Designing a minibinder against ribosomal RNA small subunit methyltransferase G

The surface that the binder covers consists of a helix, a neighboring strand and nearby loop residues, with hydrophobic side chains set among charged ones. It belongs to ribosomal RNA small subunit methyltransferase G from Aurantimonadaceae. All structures and outcomes here are computed predictions, and none comes from an assay.

Target sequence: MERLDVYVAMLTDWQTRMNLVAPSTLGDVWRRHVADSLSLERLLPEFARSVDLGSGGGLPALVIAACRPDRAVDMVESSRKKAAFLAAACAEMGVTGSVHPIRIETAGAVLGRAEVVTARALASLDDLLAMVAPHISRETPCFFQKGRSHEQEIAAATANWKFTMVIHESQVEADSVILEVAGITRRQG

Starting binder, 66 residues: MKEIARIFKLDDEYKEFKPKARIFIDGKTAHIYIKKAPPNLDKLAIDVAKRAAKDIKNLKIKIKFE

The predicted pose of the binder on its target:
Amino acid sequence: MERLDVYVAMLTDWQTRMNLVAPSTLGDVWRRHVADSLSLERLLPEFARSVDLGSGGGLPALVIAACRPDRAVDMVESSRKKAAFLAAACAEMGVTGSVHPIRIETAGAVLGRAEVVTARALASLDDLLAMVAPHISRETPCFFQKGRSHEQEIAAATANWKFTMVIHESQVEADSVILEVAGITRRQG
Amino acid sequence: MKEIARIFKLDDEYKEFKPKARIFIDGKTAHIYIKKAPPNLDKLAIDVAKRAAKDIKNLKIKIKFE
């Protein structure tokens, strides 16, 4: 809890200089963003190393790191300004986290070490599967936060991909889900 | 794991995938095997859970797109 207070304070301060979260949610940051990220964190298996793609303002990655401070949480974020925020937040929170200021397309080595992958509001499901499938093992679970269009995204992805999935519905936000995905292979035709 | 359910007659709005979906229950998990997601996948998952929940509490729905 204290680590999350540090995180929220830093988020609020740095938001004045960059868009780390949507402006419409700033007055409710503690409840909306942290609660959603905690619900995702509770679903994660034990891991030594996780990878978060497009980490932005640190959701869910820094919430995961705050709850599991002794675990390696790798954050892939190509914006140097956002990567600087993430690194500063890790230092102030006293958590083990590594910020990789690179594009996801070049993150294969980082993904190759992942025992869990997370992403929030980054890309379509089809694109996310294309990003991770070449680099992770078939047993590595991915947890993707999605909004109201998740059914359409799943339908589009199943045209190109085979995978297993569990849909976790949010009890906090309507229309919000977490897609737990594993066993990803591309359809041959 | 035992297949205890076969392709079921579902509501009419699911009929286009009825012969292509297999559903079975193993413990507290219902497994849905289907090639392509229908437009109303959430409703399918809820329907499977409701049918199974008559006998099983807190059923997990796991979907394999094969």

At the start, the binder's third strand pairs with the target's strand through backbone hydrogen bonds, Ile63 to Met165 and Phe65 to Phe163. The binder's Leu41 and Asp42, in its third helix, lie against the target's helix, with Asp42 close to the like-charged target Glu151. Each round mutates the binder and is compared with the best design so far.

Q: In round 1, what do Lys43Ile and Lys54Arg, both in the third helix, do?

A: The modelled interface improves, and both are kept. Lys43 only grazed target Glu151, whereas Ile43 packs against it; position 54 has no steady contact either way. The binder's Lys50 gains a salt bridge to target Glu169, and loop contacts rearrange. Neither mutation can be credited alone.

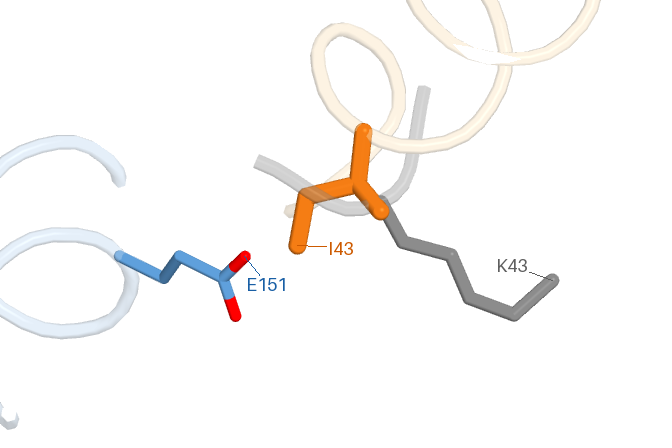
Lys43Ile beside target Glu151, with the old side chain gray, the new one orange and target residues blue. Only one of the repeated predictions is pictured each time, with dashes for its possible hydrogen bonds; the text follows the consensus of the predictions, so the two can differ.

Q: Round 2 tries Asp42Val in the same helix. How does it fare?

A: It ranks far lower. Asp42 by now only brushes target Ile154, while Val42 packs on target Ala155. The binder's Ile43 and Ile46 gain contacts, but Pro39 and Lys62 each lose one. Valine looks suited to this nonpolar spot, and the contacts leave the large drop unexplained.

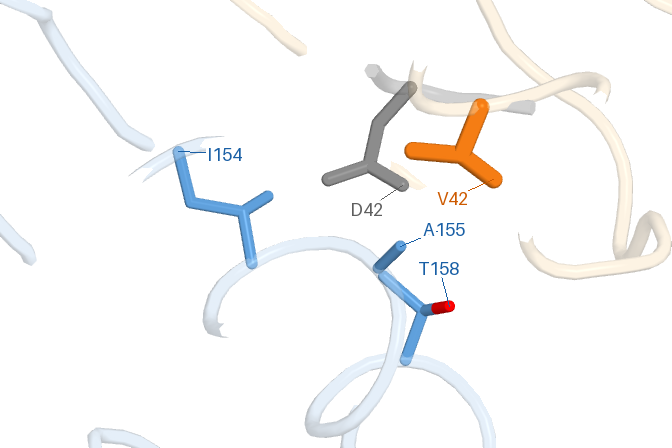
Asp42Val with target Ile154, Ala155 and Thr158.

Q: Round 3 combines Lys60Phe and Phe65Leu in the third strand. What follows?

A: The variant underperforms badly in silico and cannot be placed reliably on the target. Lys60 rested on target Val166, and Phe65 on target Ile154, Thr158, Phe163 and Met165. Leucine may be too small for that hydrophobic patch, though Phe60 could share the blame.

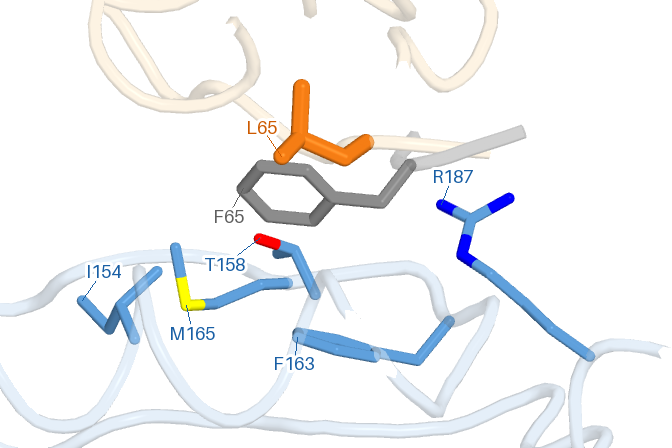
Phe65Leu among target Ile154, Thr158, Phe163 and Met165.

Q: What about round 4, with Lys36Gln in a loop and Glu66Ala at the chain's end?

A: The pair is predicted to be deleterious. Lys36 packed on target Arg187, which Gln36 hardly reaches, and the binder's Pro39 leaves target Ala155. Ala66 keeps the hydrogen bond to Arg187, since that uses the backbone. Which mutation is responsible stays open.

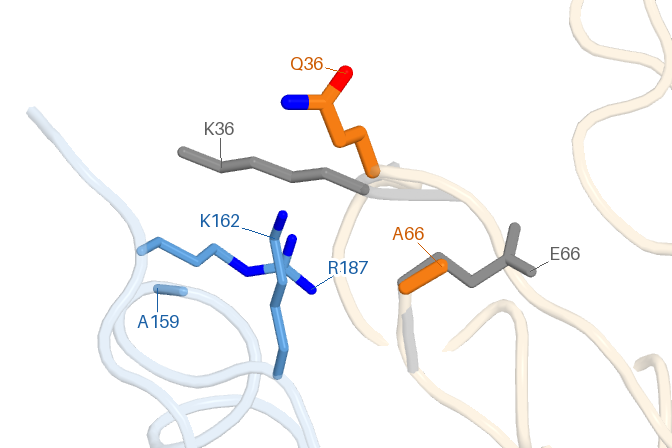
Glu66Ala and Lys36Gln near target Ala159, Lys162 and Arg187.

Q: Round 5 pairs Asp42Val with Ile43Val. What happens?

A: The modelled interface deteriorates sharply. Val42 only skims target Ile154 and Ala155, while Val43 still packs on target Glu151. The binder's Ala37 gains a backbone hydrogen bond to target Thr158, and Lys36 leaves target Arg187. Given round 2, Val42 could account for the drop by itself.

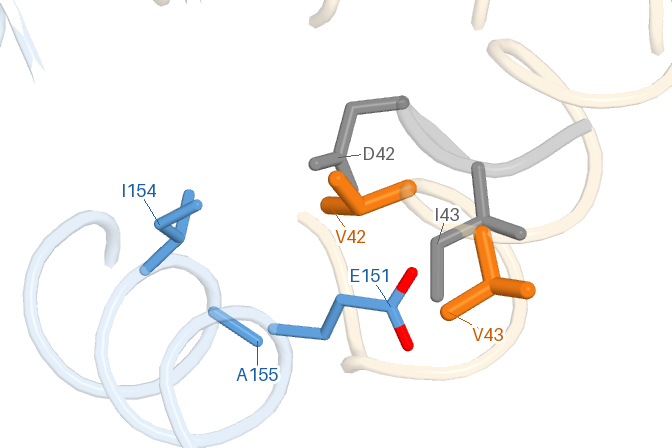
Ile43Val and Asp42Val facing target Glu151, Ile154 and Ala155.

Q: How do Ile43Phe in the helix and Lys64His in the strand do in round 6?

A: They rank lower. Phe43 packs on target Glu151 as isoleucine did, so the larger ring finds no new partner. His64 settles on target Thr164, which lysine scarcely touched, while the binder's Pro39 loses target Ala155. These small changes offer no clear cause.

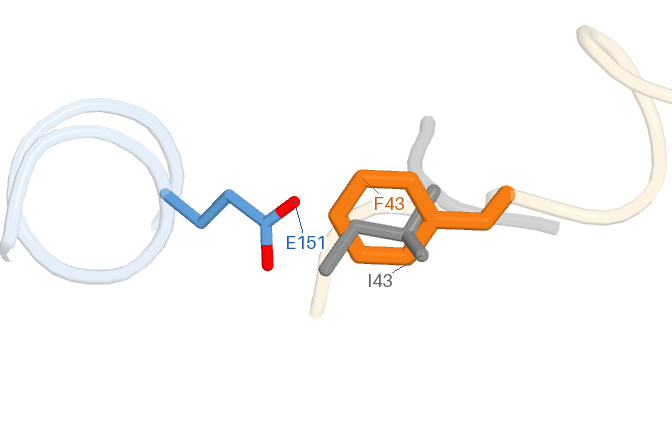
Ile43Phe beside target Glu151.

Q: Round 7 introduces Asp42Asn and Glu66Leu. What is the effect?

A: The pair is predicted to be neutral and is not kept. Uncharged Asn42 packs on target Ala155 and Thr158 and hydrogen-bonds to the latter, while Leu66 retains the backbone bond to target Arg187. The binder's Ile43 and Ile46 gain packing, perhaps offset by losing Pro39's contact and Lys50's salt bridge.

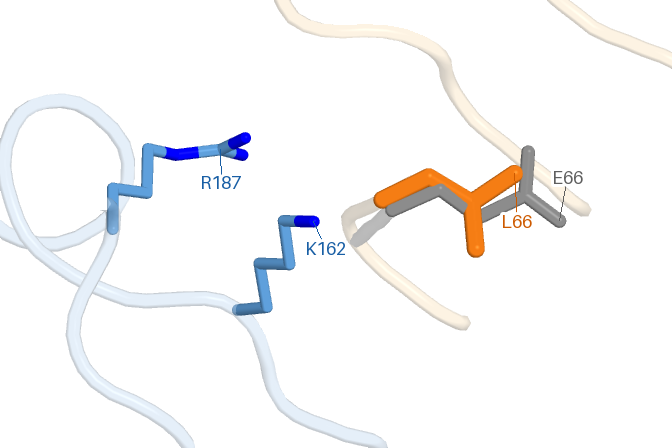
Glu66Leu near target Lys162 and Arg187.

Q: Round 8 brings Pro39Trp and Lys50Asn in the helix, plus Glu66Asp. How does the design respond?

A: It ranks far lower, with no dependable binding arrangement. Pro39 sat against target Ala155, where tryptophan may be too bulky, and asparagine cannot reproduce Lys50's salt bridge to target Glu169. Asp66 shortens the residue that bonded to target Arg187. The three effects cannot be separated.

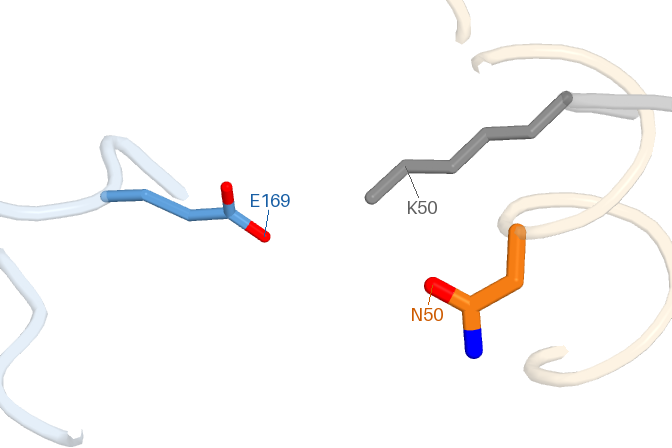
Lys50Asn near target Glu169.

Q: Round 9 reverses a loop charge with Lys36Asp. Does it matter?

A: The ranking is essentially unchanged, and Lys36 stays. Lysine packed on target Arg187, whereas aspartate only grazes it and forms no salt bridge despite the opposite charge. That packing therefore seems dispensable.

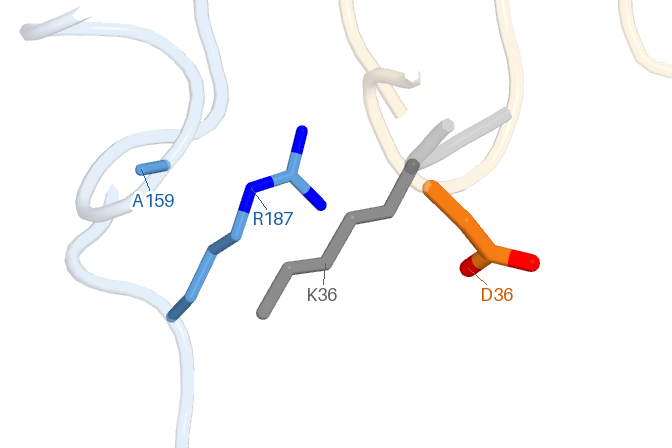
Lys36Asp near target Ala159 and Arg187.

Q: What does Ile63Ala, in the third strand, do in round 10?

A: It is predicted to be strongly deleterious, leaving the binder's placement uncertain. Ile63 hydrogen-bonded to target Met165 through its backbone, which alanine could also do. The side chain presumably matters indirectly: branched isoleucine favors strands and may support the fold that presents this edge.

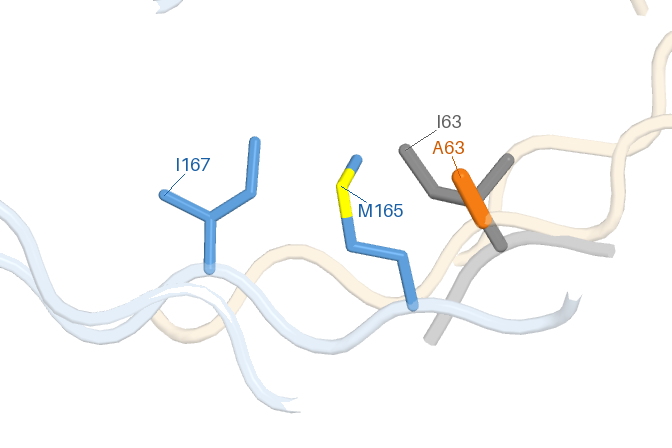
Ile63Ala beside target Met165 and Ile167.

Q: Round 11 places Asp47His in the third helix. What is the result?

A: It outperforms the best design so far in silico and is carried forward. Asp47 had no lasting contact, but His47 hydrogen-bonds to target Glu151. Replacing a negative charge with a hydrogen-bond donor plausibly suits that acidic neighbor. The binder's Asp42 now packs on target Ala155 and Thr158 and bonds to the latter, although Pro39's packing and Lys50's salt bridge are lost.

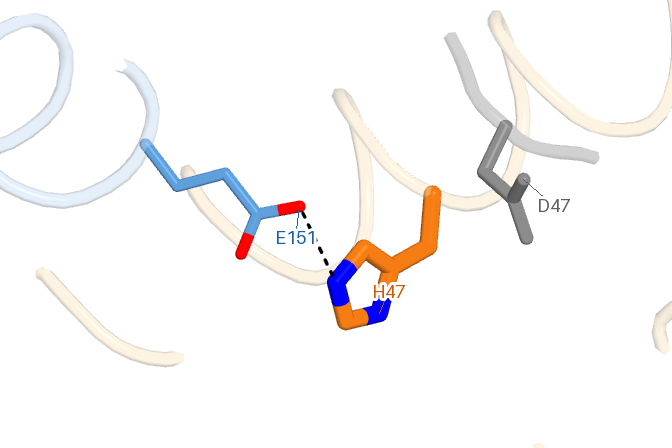
Asp47His beside target Glu151.

Q: Round 12 tests Lys62Ile and Glu66Gln in the third strand. How do they compare?

A: The modelled interface deteriorates greatly. Lys62 lay across target Thr164 and Val166, while the shorter Ile62 reaches only Val166. Gln66 keeps the backbone bond to target Arg187. The binder's Asp42 loses its hold on target Ala155 and Thr158, so the cost may arise away from the mutations.

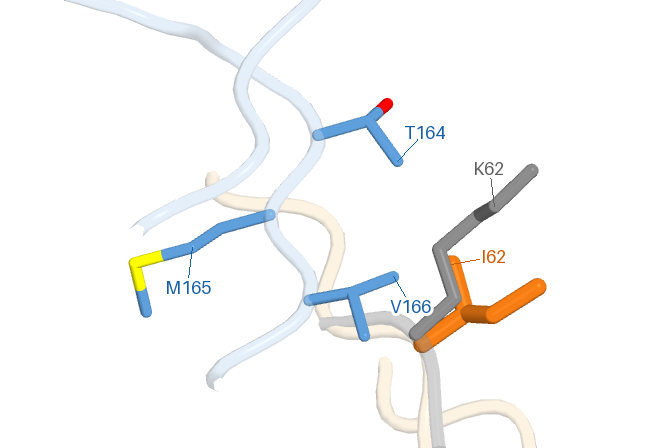
Lys62Ile over target Thr164, Met165 and Val166.

Q: And Asp42Val with Glu66Gln, in round 13?

A: This pair underperforms by a wide margin in silico. Val42 retains target Ala155 but gives up the packing and hydrogen bond with Thr158, and Gln66 barely reaches target Lys162 and Arg187. The salt bridge to target Glu169 passes from the binder's Arg54 to Lys50, suggesting that the helix shifts.

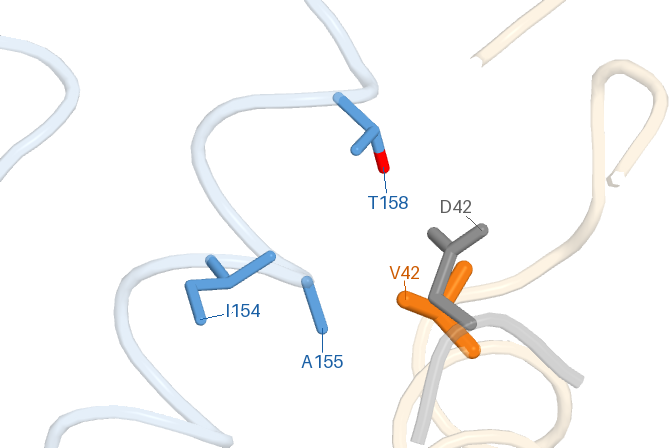
Asp42Val against target Ile154, Ala155 and Thr158.

Q: Round 14 joins Asp42Val with the strand mutations Ile61Val and Lys62Ile. What comes of it?

A: The design ranks higher, and all three are kept. Val42 lacks aspartate's hydrogen bond but now packs on both target Ala155 and Thr158. Val61, like isoleucine, only brushes target Met165 and Val166; Ile62 keeps Val166 and loses Thr164. The binder's Lys36 gains target Ala159, while Lys60 leaves Val166. Since Val42 and Ile62 each appeared in much poorer variants, their value seems to depend on context. The smaller Val61 may let helix and strand settle differently, but it is never tested alone.

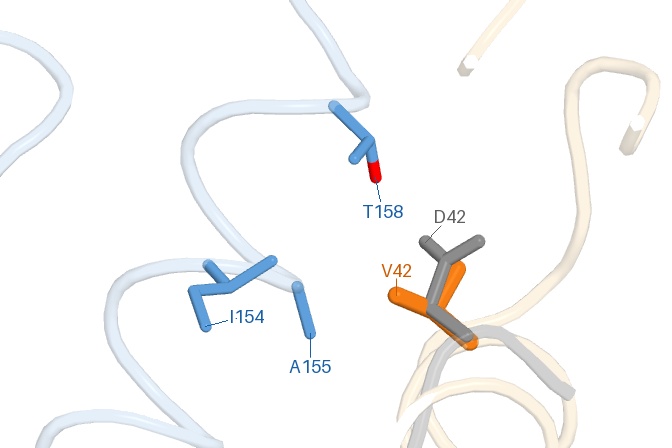
Asp42Val alongside target Ile154, Ala155 and Thr158.

Q: In round 15, what do Pro39Ala and Glu66Gln change?

A: The ranking holds about level, and neither is adopted. Alanine, like proline, only skims target Ala155, and Gln66 preserves the backbone bond to target Arg187. This suggests that Gln66 alone does not explain the drops in rounds 12 and 13.

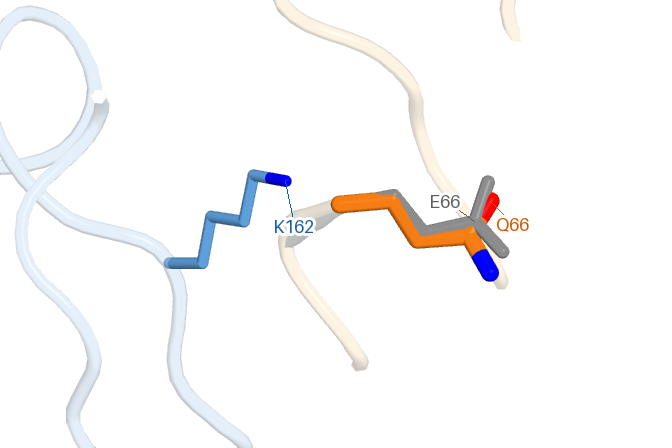
Glu66Gln near target Lys162.

Q: Round 16 couples Ile43Asn with Glu66Gln. How does that turn out?

A: It is predicted to be neutral, so the best design so far stands. Polar Asn43 trades isoleucine's packing on target Glu151 for light touches on Glu151 and Ala155, and Gln66 again bonds to target Arg187. Hydrophobic packing at position 43 appears optional in this design.

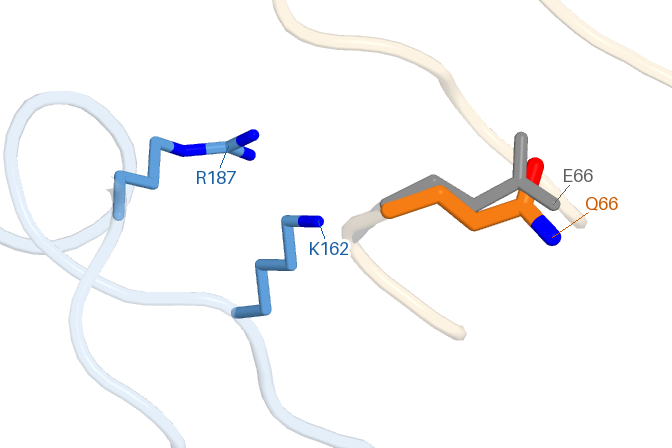
Glu66Gln beside target Lys162 and Arg187.

Q: Round 17 makes Asp12Pro and Phe17Leu in the second helix. What do they do?

A: Together they are predicted to be beneficial, and both are kept. Neither position has steady contact with the target before or after, although the binder's Lys50 gains packing on target Ile167. An indirect effect through the fold is possible, but the contacts do not establish one.

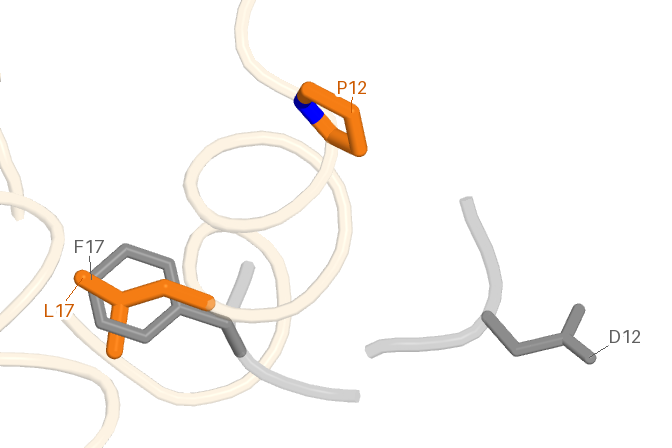
Asp12Pro and Phe17Leu, with no target residue close enough to be drawn.

The round 17 design is the best overall, ranking far higher than the start with a confidently predicted interface. It carries Asp12Pro, Phe17Leu, Asp42Val, Lys43Ile, Asp47His, Lys54Arg, Ile61Val and Lys62Ile.

Final binder: MKEIARIFKLDPEYKELKPKARIFIDGKTAHIYIKKAPPNLVILAIHVAKRAARDIKNLKVIIKFE

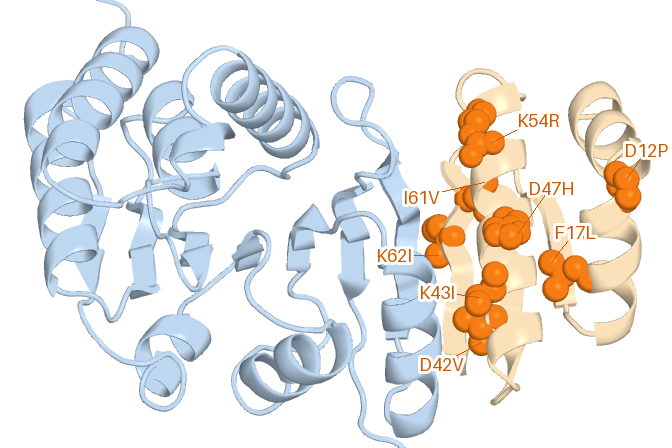
The final complex, with the target pale blue, the binder pale orange and side chains that differ from the start as orange spheres.

For this target, the predictions favor a binder strand paired with target Phe163 and Met165, with isoleucine at binder position 63 and phenylalanine at 65 to cover the hydrophobic patch between the target's helix and strand. The binder's Lys60, Ile62 and Lys64 lie over target Val166 and Thr164. Position 66 reaches target Arg187 through its backbone, and several side chains preserve that bond.

Along the binder's helix, the predictions favor nonpolar packing, with Ile46 against target Glu151, Ile154 and Ile167, and donors or positive charges facing the target's acids: His47 and Lys50 toward Glu151, and Arg54 toward Glu169. Valine at 42 suits target Ala155 and Thr158, but is favored only alongside Val61 and Ile62.

The predictions argue against alanine at 63, aspartate at 47, and Val42 without those companions. Shrinking Phe65, enlarging Pro39 and removing Lys50's charge also look risky, though each is tested only with other mutations.